Design review of a minibinder against a GIY-YIG nuclease family protein

The binder covered a mostly helical face of its target, a GIY-YIG nuclease family protein. Alanines and leucines formed a nonpolar patch there, with a tyrosine-bearing strand along one side and charged side chains along another. All structures and effects on binding described here were computed, and none was tested by experiment.

Target sequence: MPIYFTYLLECSDGSYYAGWTSDPDRRLAEHRRGQGSRYTRSRRPLRLVYTAPYATRSEAMKAERALKRLSHAQKRSLAETQELNS

Starting binder, 93 residues: SFSPEEKIALSFLAKGLQGQLEILKKRARTPKGKETVKQLEELIKQVKNGEVSIEEVLEKMKGFQPGAAAIVMFMLLFVEEMMKELNEKLKQQ

A model of the two together, with the target as the first chain:
């Protein structure tokens, strides 16, 4: 059964890029090759710092919209919380 | 009692919480992390059984650990985006 994800990338300039995908590892590799977006092409992604799974594409897209509405500090806190809960 | 709108919003909130649970279950290694998993599992059960309001869910989530405010805000915004899409579809009828 296909699963969709929303995600945050930490970029080389300290900013966060939000997106959605069916395959976070492949998408990170695409971004690192400069094939992901204009934003990340000039801000080489360092790592995938947050993911969340969804059953449908629409849900992942709505979650991406929600992620983009968070402030930089809120995105950082979300990523750190996911790391610390490990 | 919950209005039909709140029941729909609770359903969307449960979807978001389930995603958080799946990630945490995969990564939790410490006693504190495992306790958070148990707390979230119980909360999701309460939501699905109609036992808690949206406000009660958010208050319980704030008690799980420091840094939960960002997760709470993300979940609220997710529910808002889902409700917005539903309302847009109803207007197109």
């Amino acid at each position: 059964m296909p699963i969709y994800f929303t995600y945050l990338l930490e970029c080389s300039d300290g900013s966060y890029y939000a997106g959605w995908t069916s395959d976070p590892d492949r998408r990170l590799a695409e971004h690192r090759r400069g094939q992901g977006s204009r934003y990340t092409r000039s801000r080489r992604p360092l790592r995938l710092v947050y993911t969340a799974p969804y059953a449908t594409r629409s849900e992942a897209m709505k979650a991406e919209r929600a992620l983009k509405r968070l402030s930089h500090a809120q995105k950082r806190s979300l990523a750190e919380t996911q790391e610390l809960n490990s | 009692s919950f209005s039909p709108e709140e029941k729909i919003a609770l359903s969307f909130l449960a979807k978001g919480l389930q995603g958080q649970l799946e990630i945490l279950k995969k990564r939790a290694r410490t006693p504190k992390g495992k306790e958070t998993v148990k707390q979230l599992e119980e909360l999701i059960k309460q939501v699905k059984n109609g036992e808690v309001s949206i406000e009660e869910v958010l208050e319980k989530m704030k008690g799980f650990q420091p840094g939960a405010a960002a997760i709470v805000m993300f979940m609220l915004l997710f529910v808002e985006e889902m409700m917005k899409e539903l309302n847009e579809k109803l207007k197109q009828q």

The binder met this surface mainly through helices 1 and 4. Each variant was made from, and compared with, the current lead, initially the starting design. All substitutions were in the binder.

Variant 1 made I71V and E85D in helix 4. I71 had rested on target T81, while E85 had hydrogen-bonded to target S58 and paired with target K62. The predicted effect on binding was positive. V71 kept its contact, and D85 kept the salt bridge but lost the hydrogen bond. These contacts did not explain the gain. Both substitutions were carried forward in the current lead.

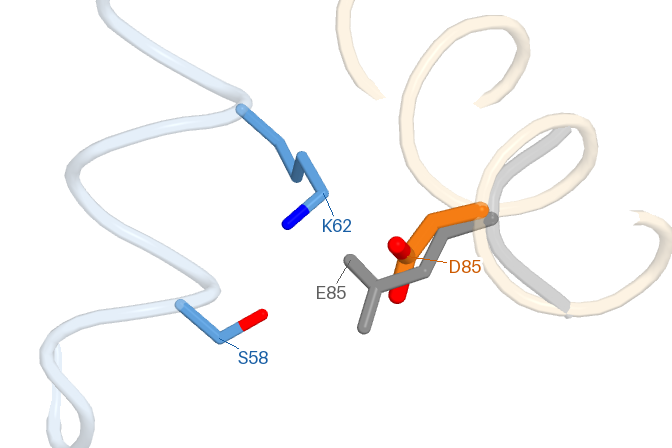
E85D beside target S58 and K62, with the old side chain gray, the new one orange and target residues blue. Here and below, any dashes link polar atoms that lie close in one sampled model; a bond that most other predictions lack is treated as absent in the text.

Variant 2 combined G16K in helix 1 with M73V, L77E and E80T in helix 4. G16 had no steady contact, M73 lay against target L70, L77 against target A66 and R69, and E80 paired with that arginine. The set was expected to weaken binding greatly. No reliable bound arrangement emerged, possibly because L77E put a charge against a nonpolar surface.

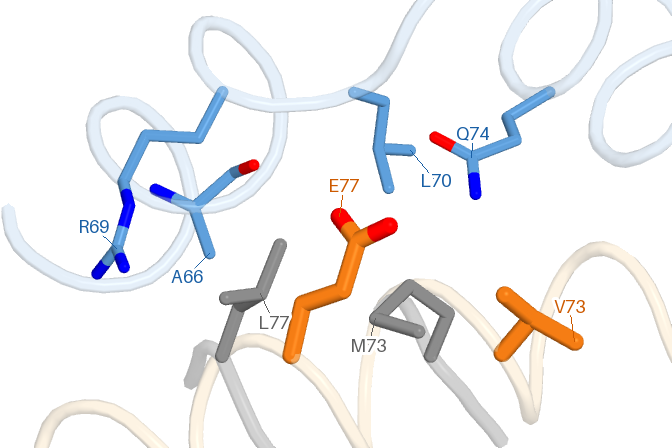
L77E and M73V overlaid on the lead's pose, near target A66, R69 and L70.

Variant 3 changed helix 4 with F74I, L77K, F78E and E81R. F74 had nestled among target Y50, A63, A66, L67 and L78, and F78 against target Y54, E59, K62 and A63. L77 and E81 both reached target A66 and R69. The computed outcome was a large loss of binding, with no dependable complex. Probably the nonpolar patch lost its aromatic cover while the new positive charges repelled target R69.

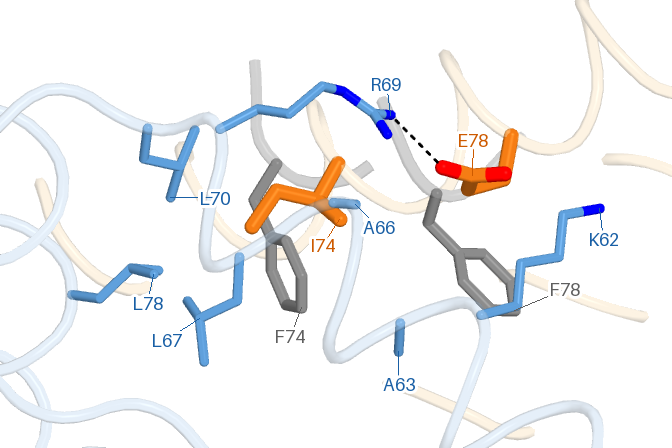
F74I and F78E with target K62, A63, A66, L67 and L78.

Variant 4 brought L24F and R27I in helix 1, A28L in the following loop, and D85S. L24 had touched target N85, A28 had grazed it, R27 had hydrogen-bonded to the backbone of target Q82, and D85 had paired with target K62. In the model, these changes weakened the interaction sharply. The binder shifted, with I27 settling on target I3 and P53, and S85 had no steady partner. Losing polar links on both helices may have let it slide.

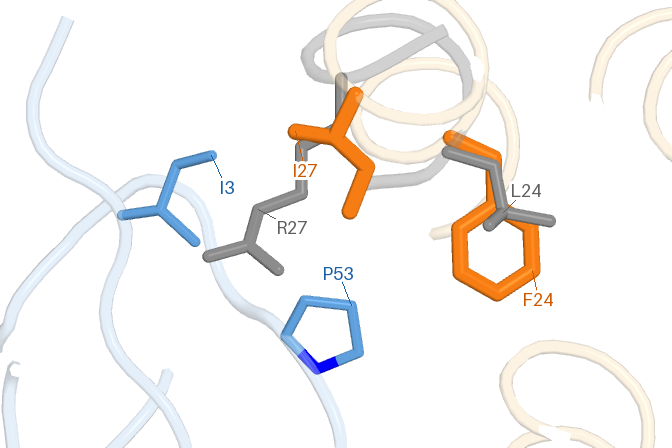
R27I and L24F near target I3 and P53, with the old binder overlaid on the new pose.

Variant 5 made S11A and I23Q in helix 1. S11 had no regular partner, whereas I23 lay on target T51, A52, P53 and Q82. The predicted effect on binding was neutral. Q23 stayed on the strand and hydrogen-bonded to target T51, perhaps offsetting lost nonpolar contact.

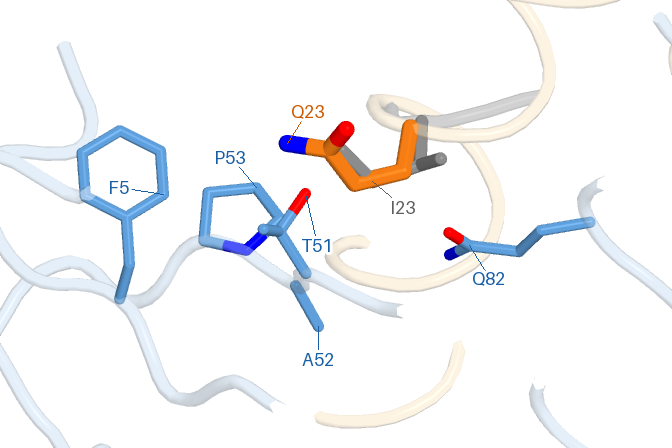
I23Q beside target T51, A52, P53 and Q82.

Variant 6 combined K15E, Q20N and R27L in helix 1 with E80L. The old side chains had made polar links to target E59, Y50, Q82 and R69, respectively. The set was expected to leave binding about as it was. N20 kept the hydrogen bond and L27 still leaned on target Q82. Both salt bridges vanished, suggesting that neither was essential.

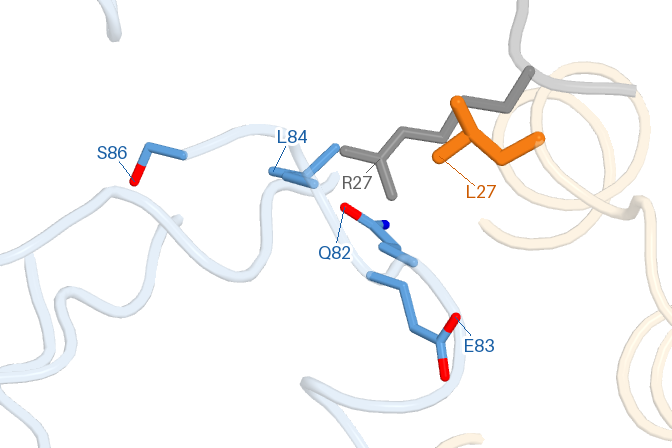
R27L with target Q82, E83, L84 and S86.

Variant 7 made G19F and R27Y in helix 1, and V71N and D85Y in helix 4. G19 had grazed target P53, and the others had contacted target Q82, T81 and K62, respectively. The modelled outcome was a large loss of binding. The binder could not be placed reliably, and crowding by the new rings was one possible cause.

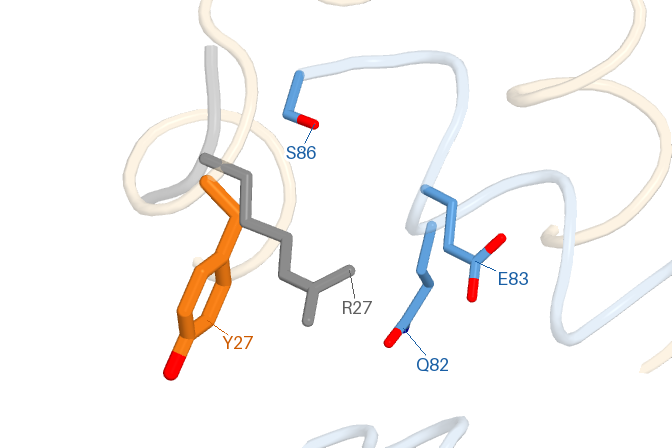
R27Y overlaid on the lead's pose, near target Q82, E83 and S86.

Variant 8 joined the loop substitution R29Q to M73R, M82Q and K84P in helix 4. R29 had skimmed target S86, M73 had touched target L70, M82 had met target E59 and K62, and K84 had sat near the like-charged target R69. The predicted interaction was left much the same. Q82 of the binder hydrogen-bonded to target K62, while R73 made only faint contact. Relief of charge repulsion may have balanced poorer packing and a proline in the helix.

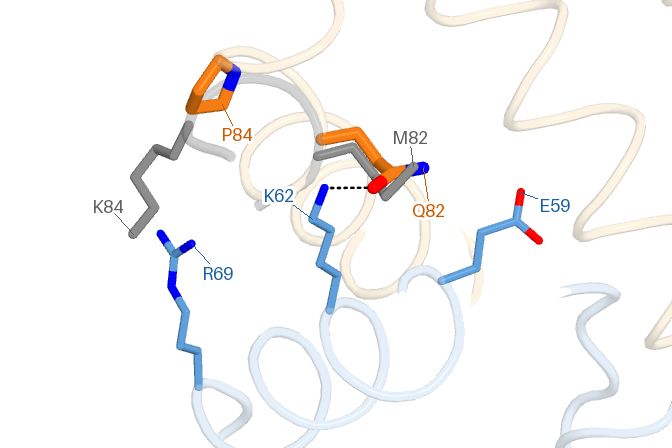
M82Q and K84P with target E59, K62 and R69.

Variant 9 made Q20L and M82F. Q20 had hydrogen-bonded to target Y50, and M82 had lain along target E59 and K62. The computed effect on binding was negative. L20 had no steady contact and F82 only brushed target K62. Unlike the earlier asparagine, leucine could not keep the hydrogen bond, a plausible cause, though M82F may have contributed.

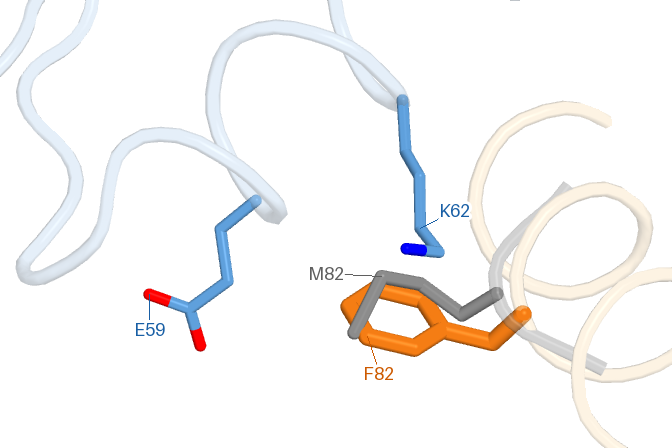
M82F beside target E59 and K62.

Variant 10 combined A28I, R29F, L77W and E80F. The loop residues had grazed target N85 and S86, L77 had covered target A66 and R69, and E80 had paired with the latter. The set was expected to weaken binding severely. No convincing complex formed, perhaps because tryptophan was too large for the space leucine had filled.

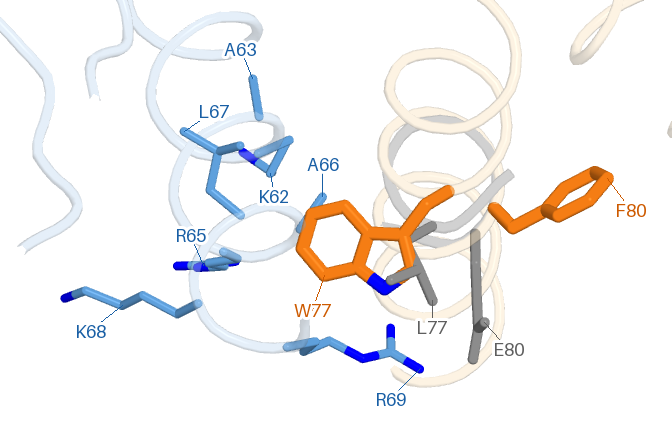
L77W and E80F overlaid on the lead's pose, near target R65, A66 and R69.

Variant 11 made A70P and F74M in helix 4. A70 had touched target S77, and F74 had filled the nonpolar patch. The predicted outcome was a large loss of binding. P70 kept its contact, but M74 reached only target A63, A66 and L67, losing target Y50 and L78. Methionine probably covered the patch less well than a ring, although proline may also have strained the helix.

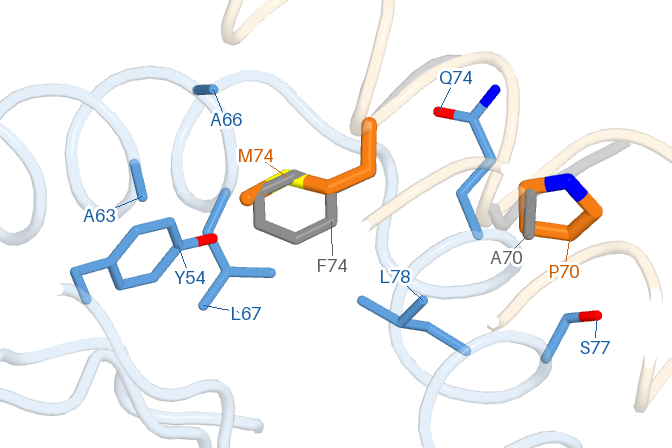
F74M and A70P with target A63, A66, L67, S77 and L78.

Variant 12 made I23A and E80H, where I23 had lain on the target's strand and E80 had paired with target R69. In the model, the pair left the interaction essentially alone. A23 scarcely reached the strand and H80 had no steady partner, so neither original contact seemed critical.

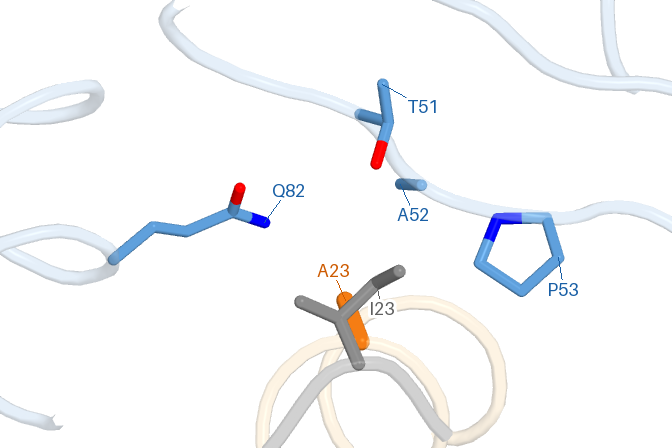
I23A beside target T51, A52, P53 and Q82.

Variant 13 paired the loop substitution T30I with E81M. T30 had skimmed target S86, while E81 had touched target K62, R65 and A66 and formed a salt bridge with target R69. The predicted effect on binding was neutral. I30 met target E83, and M81 lay along target K62, R65 and R69, so packing may have compensated for the lost charge pair.

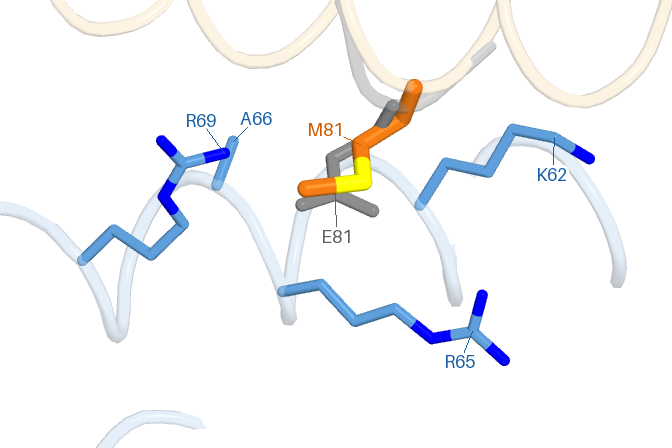
E81M among target K62, R65, A66 and R69.

Variant 14 made F74M, F78P, E80Q and E81R. The phenylalanines had covered the nonpolar patch, and both glutamates had paired with target R69. Binding was expected to fall steeply. No trustworthy placement was found, consistent with losing both rings, putting proline mid-helix and facing a basic rim with arginine.

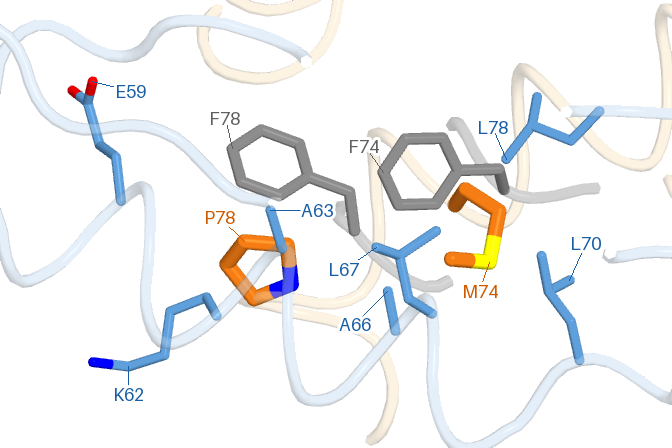
F74M and F78P overlaid on the lead's pose, near target K62, A63, A66 and L67.

Variant 15 combined K15R and E81L with G33L and T36E in helix 2. K15 and E81 had formed salt bridges with target E59 and R69, and the helix 2 residues had grazed target N85. The computed outcome was a large loss of binding. L81 kept the packing without the salt bridge, and the others had no steady contact. Since both bridges had been lost harmlessly before, the contacts did not explain this result.

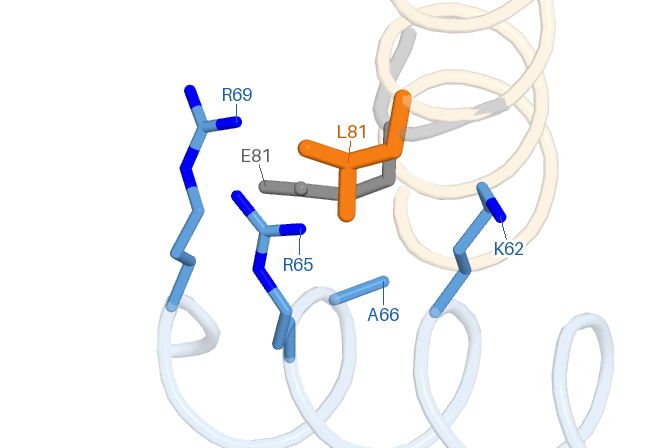
E81L among target K62, R65, A66 and R69.

Variant 16 made G19V and R27H in helix 1, and G67Q and F78Y in helix 4. G19 had grazed target P53, R27 had bonded to the backbone of target Q82, G67 had skimmed target S77 and T81, and F78 had met target Y54, E59, K62 and A63. The set strengthened the predicted interaction, and this variant became the current lead. Q67 hydrogen-bonded to target E80 and rested on target T81. H27 kept the backbone bond, Y78 kept the ring's contacts except target E59, and V19 remained marginal. The glutamine's added reach was a plausible source of the gain, but no variant isolated it.

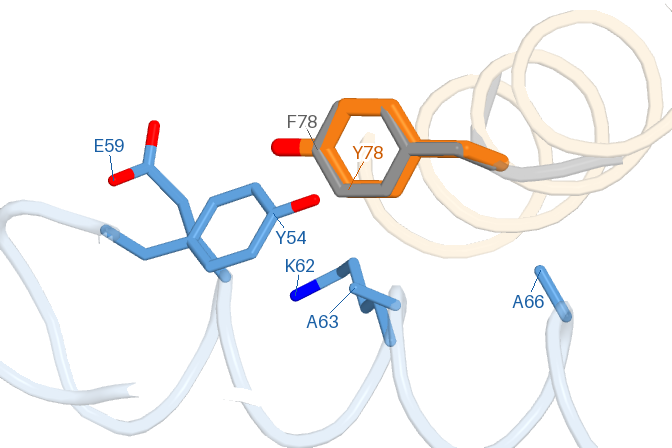
F78Y with target Y54, E59, K62, A63 and A66.

Variant 16 was the best design overall, with better predicted binding than the start. It carried G19V, R27H, G67Q, I71V, F78Y and E85D.

Final sequence: SFSPEEKIALSFLAKGLQVQLEILKKHARTPKGKETVKQLEELIKQVKNGEVSIEEVLEKMKGFQPQAAAVVMFMLLYVEEMMKDLNEKLKQQ

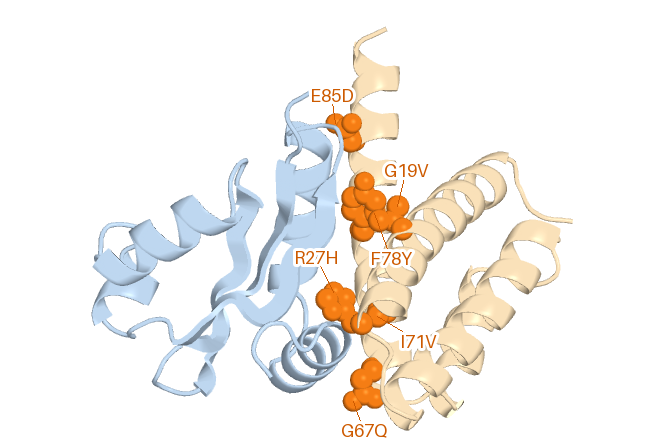
The final complex, with the target pale blue, the binder pale orange and side chains that differ from the start as orange spheres.

The predictions favored an interface carried by binder helix 4, with phenylalanine at 74 on the target's nonpolar patch, phenylalanine or tyrosine at 78, and leucine at 77. Around that core, they favored an acidic residue at binder position 85 facing target K62, an amide at 20 for target Y50, and possibly glutamine at 67 for target E80. Binder positions 23 and 80 were tolerant, and 81 accepted methionine as well as glutamate. The changes to avoid were loss of the rings at 74 and 78, charge or extra bulk at 77, and arginine at 81. Every variant changed several residues, so each of these preferences remained an inference.